# A minibinder against a DUF1844 domain-containing protein

A phenylalanine on a target helix sits in the middle of this binding site, among hydrophobic side chains bordered by charged and polar ones. The target is a DUF1844 domain-containing protein from Candidatus Thermoplasmatota, and the binder is a helical protein of 92 residues.

Target sequence: MVEETNKKQKTDTPKQDTTSKSPKSYTINEVFKITDDFFHLVKEKEYPIGAFVHGLILTLELTQKSYQIPPQQLAEIKRDCRRYVEEIIRLNNLKKSSDLKKE

Starting binder: SSESAEELLSRLMSGEGLPEMYLYVGMLFLREGTEDGDEDQIEEAIDLLRNFADRAEKEDPELSRVVRDFIDSGDYSESAARRFIEEIESLL

The two are predicted to dock like this:
């Protein structure tokens, strides 16, 4: 009796690359909206900033464990977010510098 | 530098949001995406810029219009993106 294992990919064919750069399931717009929601919550509940930071870190650790997020993936996200913040600060500094010596 | 970060944090804590995050990161994504030929990143950049233009329409209508005109041009080549970024930086 012959038995074969036939594994079917559902059809289609997404052009795929498996990996280091898969399509994201969310956008940075969605991330910014979540960030805005966090700061609205901090203001509304009047959390001390230290408690807010501690609670965010605890939430991240719980989420990372629950979904088994690879540490390298989390490090990449952190690096990206640092790059965003640095660009925001750079352009805000450029604006202040330009205002001081306007031509 | 840390004065700028403190000012940004104060505005976030006011609860009004920070529309320039959309502009500044949109410009970053646009530069990188056009330099790398990454159309997904360019599309995400345009979405960020559109969100900025919508949020800024009342408080800074001229900047909103400059951004919207770029979006509507449909020209997201590296040279067009560079000119746009330079124009925005000159208006800051």
């Amino acid at each position: 009796m012959v038995e074969e294992t036939n594994k079917k990919q559902k059809t289609d064919t997404p052009k795929q690359d498996t990996t280091s750069k898969s399509p994201k399931s969310y956008t940075i717009n969605e991330v910014f909206k979540i960030t805005d929601d966090f700061f609205h919550l901090v203001k509304e509940k009047e959390y001390p900033i230290g408690a807010f930071v501690h609670g965010l870190i605890l939430t991240l650790e719980l989420t990372q464990k629950s979904y088994q997020i690879p540490p390298q993936q989390l490090a990449e996200i952190k690096r990206d977010c640092r790059r965003y913040v640095e660009e925001i600060i750079r352009l805000n500094n450029l604006k202040k510098s330009s205002d001081l010596k306007k031509e | 530098s840390s004065e700028s970060a403190e000012e940004l944090l104060s505005r976030l804590m006011s609860g009004e949001g920070l529309p320039e995050m959309y502009l500044y990161v949109g410009m970053l994504f646009l530069r990188e995406g056009t330099e790398d030929g990454d159309e997904d990143q360019i599309e995400e950049a345009i979405d960020l810029l559109r969100n900025f233009a919508d949020r800024a329409e009342k408080e800074d209508p001229e900047l909103s219009r400059v951004v919207r005109d770029f979006i509507d041009s449909g020209d997201y080549s590296e040279s067009a993106a560079r000119r746009f970024i330079e124009e925005i930086e000159s208006l800051l």

All structures are modeled, and every verdict on binding is a prediction drawn from them, not a measurement. Each candidate adds mutations to the current lead, initially the starting binder, and is compared with it.

## D38E/E44D/D47A

In binder helix 3, E44 forms a salt bridge with target K24, rests against T27 and I28, and hydrogen-bonds to I28's backbone. Binder D47 bonds through its backbone to target N29, while loop residue D38 grazes target K21.

For binding, these mutations are predicted to be inconsequential, and the lead stays. Of those contacts, the shorter D44 keeps only I28 packing, A47 grazes N29, and E38 has no steady partner. The K24 salt bridge seems dispensable.

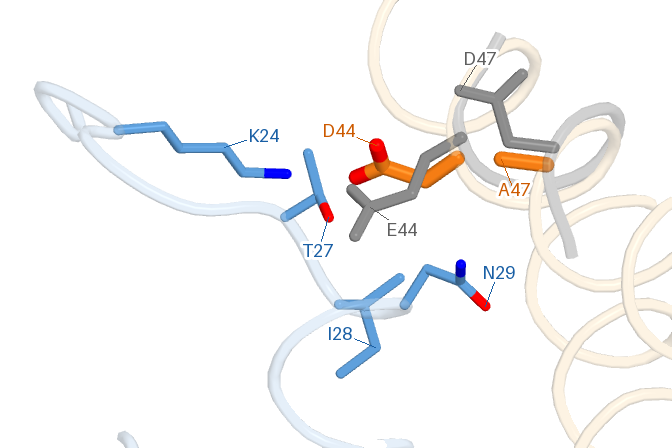
E44D and D47A beside target K24, T27, I28 and N29, with old side chains gray, new ones orange and target residues blue. Each close-up shows one of several predicted models, with close polar atoms joined by dashes; some don't hold up in repeat predictions, and the text doesn't count them.

## A5L/S14A/E44D

In binder helix 1, A5 touches target I89, and S14's backbone bonds to target K43. E44, the partner of target K24 and I28, is shortened again.

This is probably a neutral change in modeled binding, so the lead stands. L5 and A14 preserve their contacts, as one might expect for a backbone bond at position 14, while D44 only brushes I28.

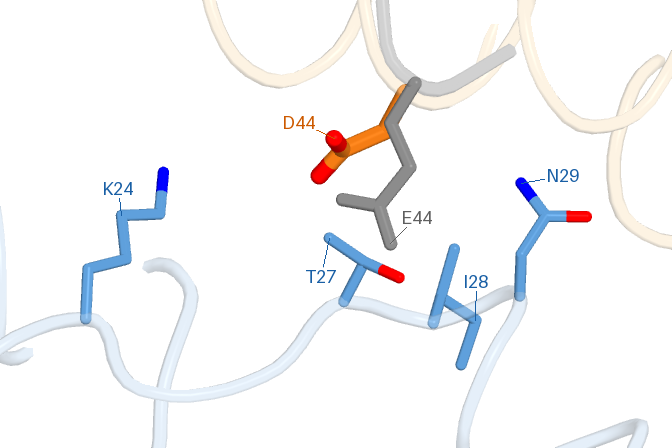
E44D near target K24, T27, I28 and N29.

## Y22Q/E44G

Y22, in binder helix 2, lies against target N29 and F32, while E44 reaches target K24, T27 and I28.

The prediction reads as a loss in affinity, and the pair is dropped. Q22 hydrogen-bonds to N29 but leaves F32, and G44 hardly reaches I28. Lost aromatic packing or glycine's tendency to loosen helices could be responsible.

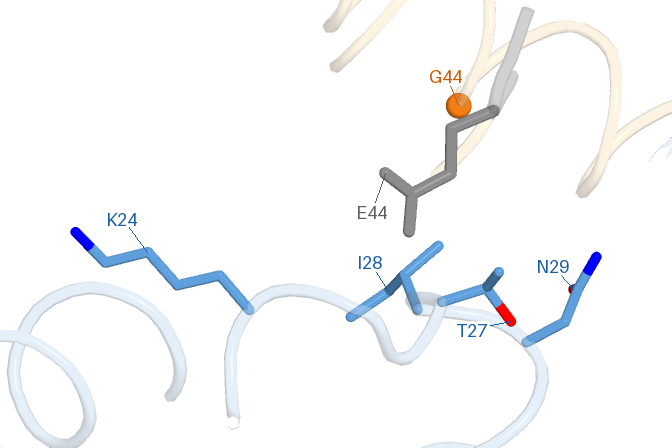
E44G with target K24, T27, I28 and N29.

## S4P/G15D/D47N

Binder loop residue S4 hydrogen-bonds to target N92 and N93. The backbones of G15 and D47 bond to target H40 and N29, respectively.

The set is computed to be neutral for binding and is not kept. All three positions retain only glancing contact, suggesting that these hydrogen bonds contribute little.

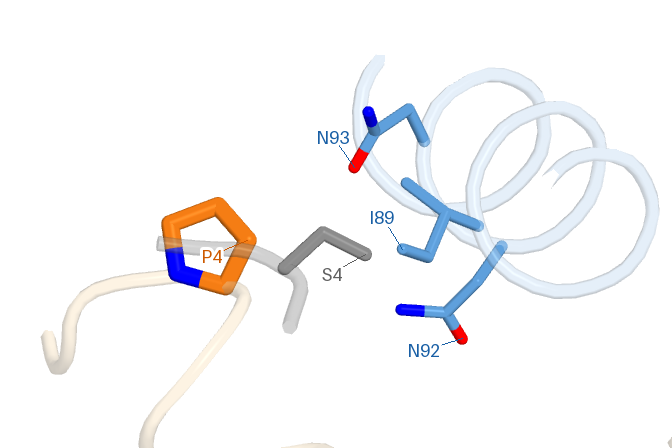
S4P beside target I89, N92 and N93.

## L8V/L28Y/E89P

Binder L8 meets target I89 and N92, and L28 meets target E87. In helix 5, E89 pairs with target R90 and touches L91 and L94.

These mutations are predicted to be strongly detrimental and are discarded. No reliable bound arrangement emerges, so contacts cannot explain the result. Proline may disrupt helix 5, but its effect is not isolated.

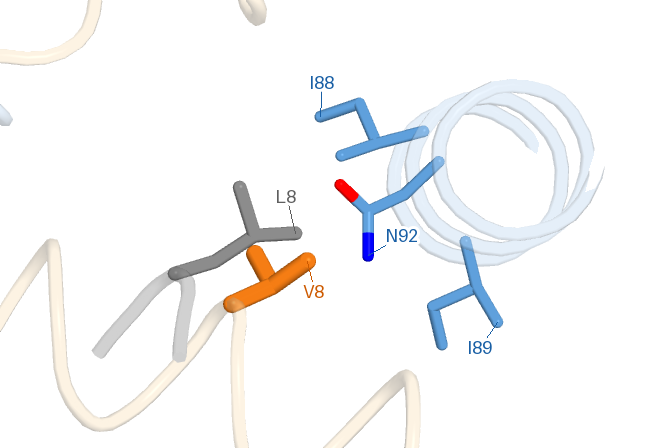
L8V with target I88, I89 and N92.

## L12V/M21L

Binder L12, in helix 1, rests on target F39, while M21, in helix 2, spans target F32 and I88.

For predicted binding, the pair is harmful, and the lead is unchanged. The binder cannot be placed with confidence. Both replacements remain hydrophobic, so reach or shape may matter.

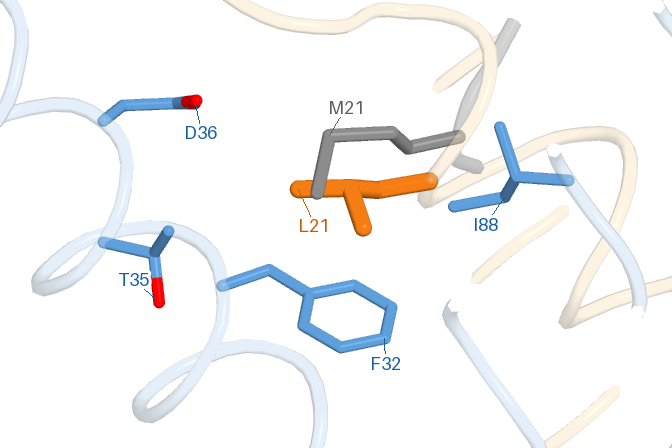
M21L among target F32, T35, D36 and I88.

## L18R/I42V

L18, in binder helix 2, skims target D36. I42, in helix 3, has no steady target contact.

The model indicates a better binder, which becomes the current lead. R18 lies against target D36 and F39, forms a salt bridge with D36 and hydrogen-bonds to H40. V42 stays out of contact. Arginine's fit to an acidic neighbor is the likelier explanation, though neither mutation is tested alone.

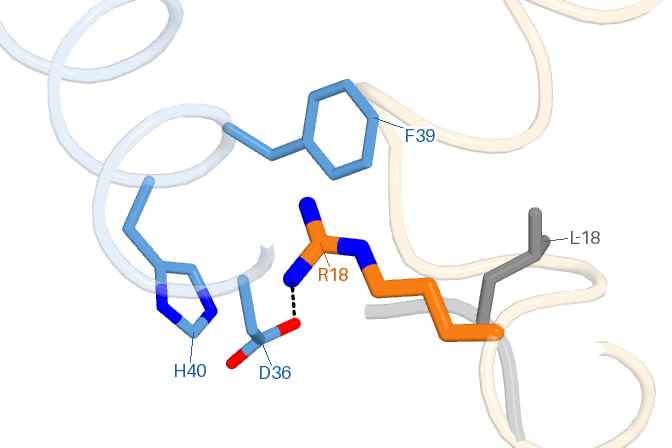
L18R beside target D36, F39 and H40.

## S1T/L8A/E89D

Binder S1 has no steady partner, and L8 now only brushes target I89 and N92. E89 pairs with target R90 and touches L91, close to the like-charged E87.

Expect a large loss in affinity here; the lead stays. Without a dependable pose, the cause is unclear. Both candidates that alter positions 8 and 89 fare badly, but neither separates the two.

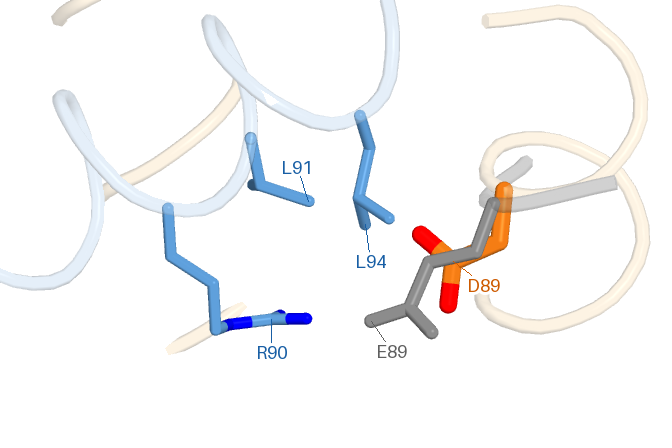
E89D with target R90, L91 and L94.

## R18I/Y24L

In binder helix 2, R18 engages target D36, F39 and H40, while Y24 covers target I88 and L91.

The pair is modeled as very unfavorable for binding and is set aside. The complex is too uncertain to show new contacts. Removing a positive charge, a broad aromatic ring or both plausibly accounts for the loss.

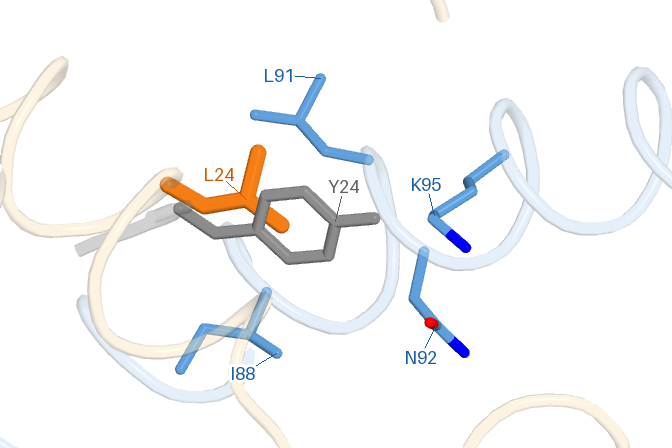
Y24L near target I88, L91, N92 and K95.

## S2P/Q41R/N51S

Binder S2 and Q41 lack steady target contacts. N51, in helix 3, hydrogen-bonds to target N29.

The combination is predicted to be beneficial, and all three mutations carry forward. S51 keeps the N29 bond, P2 remains free, and R41 approaches the like-charged target K24 and R83. These contacts do not explain the gain, although new packing elsewhere, including binder L8 against target I88, may contribute.

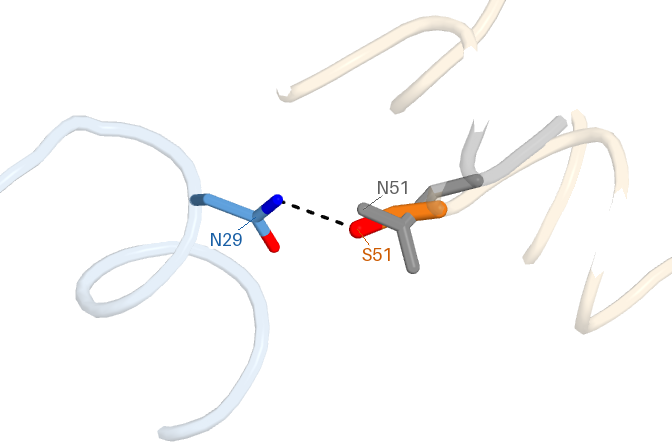
N51S beside target N29.

## S1N/R18S/V25I

In the current lead, S1 is free and R18 retains only its packing against target F39. V25, in helix 2, nestles among target F32, Y84 and I88.

For binding, the computed effect is harmful, so the lead holds. N1 skims target I89 and N93, S18 bonds to target D36, and I25 adds contact with target E87. Serine may be too short to cover F39, or isoleucine may crowd its site.

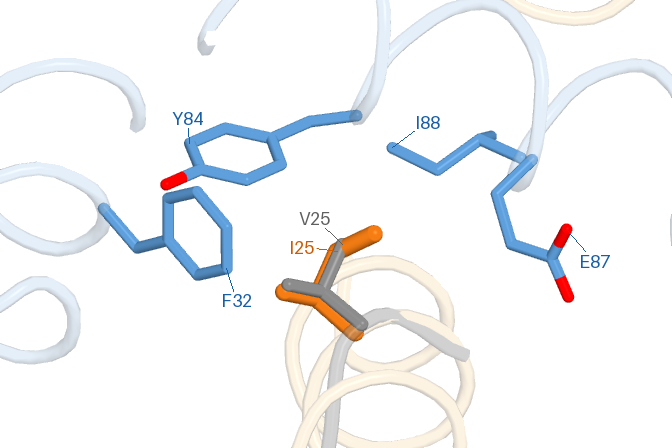
V25I among target F32, Y84, E87 and I88.

## S14Q/Y24M

Binder S14 makes its backbone bond to target K43, and Y24 lies across target I88 and L91.

This is probably a worse binder by prediction, and it is not retained. Q14 loses the bond, while M24 touches target E87 and L91 but leaves I88. The K43 bond also vanishes in the neutral S4P/G15D/D47N candidate, making the missing ring the stronger suspect.

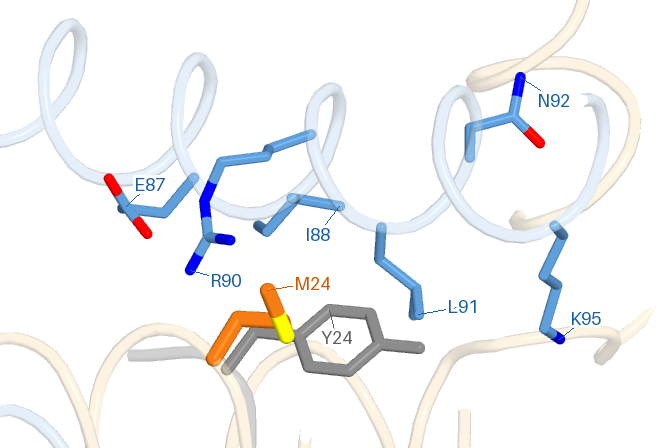
Y24M with nearby target residues, including E87, I88 and L91.

## S4E/E7V

Binder S4 hydrogen-bonds to target N93. E7, in helix 1, lies along target K96 and forms a salt bridge with it.

The likely reading is a loss in modeled affinity, leaving the lead in place. E4 keeps the N93 bond and adds packing, whereas V7 loses steady contact. Removing the acidic partner of K96 is a plausible cause.

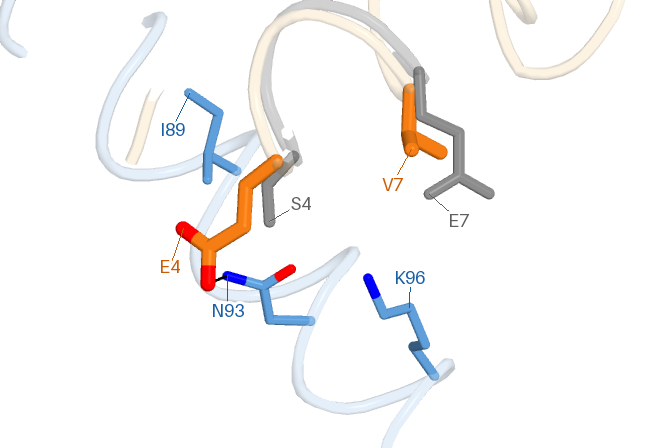
S4E and E7V near target I89, N93 and K96.

## M13S/R41E/L48N

Binder M13, in helix 1, touches target F39 and V42. In helix 3, R41 sits near target K24 and R83, and L48 contacts target I28, N29 and F32.

The set is predicted to be highly unfavorable and is rejected. The binder shifts: S13 grazes target D36 and H40, E41 has no steady partner, and N48 only hydrogen-bonds to N29. Making two hydrophobic contacts polar probably undermines the original seating.

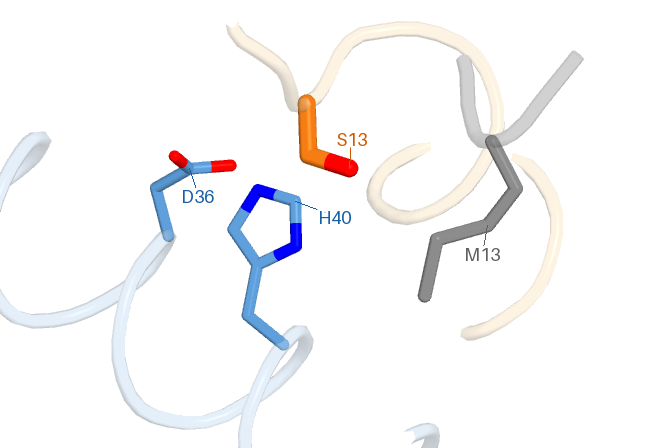
M13S near target D36 and H40, with the old binder overlaid on the new pose.

## R18L/S51D/L92A

Binder R18 leans on target F39, and S51 bonds to target N29. The terminal L92 touches target L91 and K95, with a backbone bond to S98.

Applied to this lead, the mutations are predicted to be severely detrimental, and none is kept. L18 leaves F39 and A92 leaves L91, while D51 preserves the N29 bond. Reduced packing or the added negative charge could be responsible.

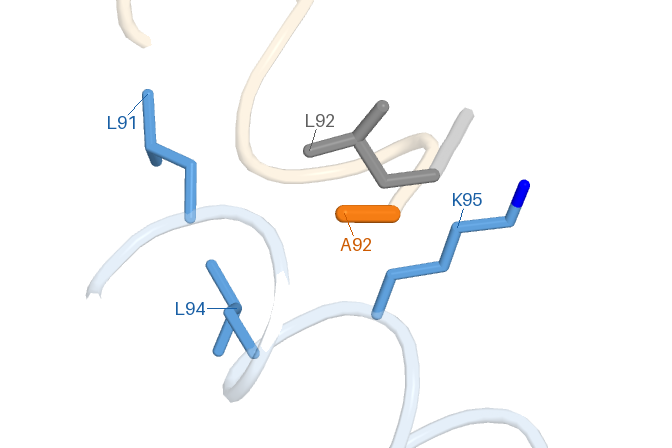
L92A beside target L91, L94 and K95.

## E3M/M13I/M21K

Binder loop residue E3 has no steady partner. M13 contacts target F39 and V42, and M21 contacts target F32 and I88.

For predicted binding, the trio is beneficial and becomes the current lead. M3 rests on target N92 and makes a backbone bond to N93. I13 touches target V42 and K43, while binder L9 picks up F39. K21 keeps methionine's packing partners and adds a salt bridge to target D36. Lysine's hydrocarbon stem and charged tip seem suited to this boundary, though the credit cannot be divided among the three.

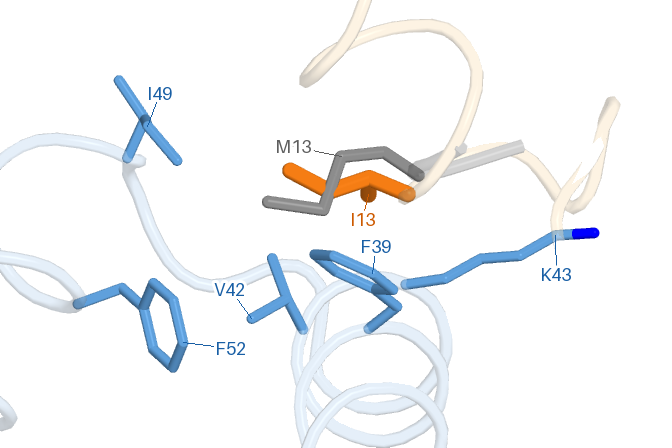
M13I with nearby target residues, including F39, V42 and K43.

## What this target wants

The best design is this last lead, S2P/E3M/M13I/L18R/M21K/Q41R/I42V/N51S. It has a confidently modeled interface and is predicted to bind far better than the start.

Final binder: SPMSAEELLSRLISGEGRPEKYLYVGMLFLREGTEDGDEDRVEEAIDLLRSFADRAEKEDPELSRVVRDFIDSGDYSESAARRFIEEIESLL

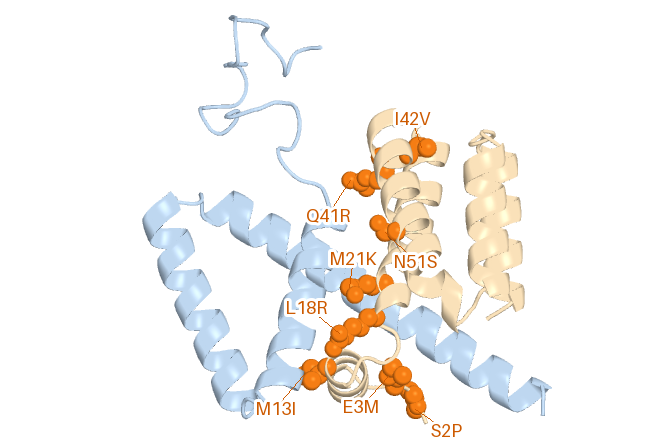
The final complex, with the target pale blue, the binder pale orange and side chains that differ from the start as orange spheres.

The predictions favor covering target F32, F39, I88 and L91. On the binder, that means aromatic Y22 and Y24, compact V25, leucines at 8, 12, 48 and 92, and a hydrophobic residue at 13. They also favor long, positive side chains at 18 and 21 near target D36, glutamate at 89 facing target R90, and probably glutamate at 7. Serine at 51 is enough to bond to target N29.

Several hydrogen bonds from binder positions 4, 15 and 47 appear negotiable. The predictions argue against shrinking the packing residues, replacing them with short polar ones, or putting glycine or proline into contacting helices. Because the mutations come in groups, each single-position preference remains an inference.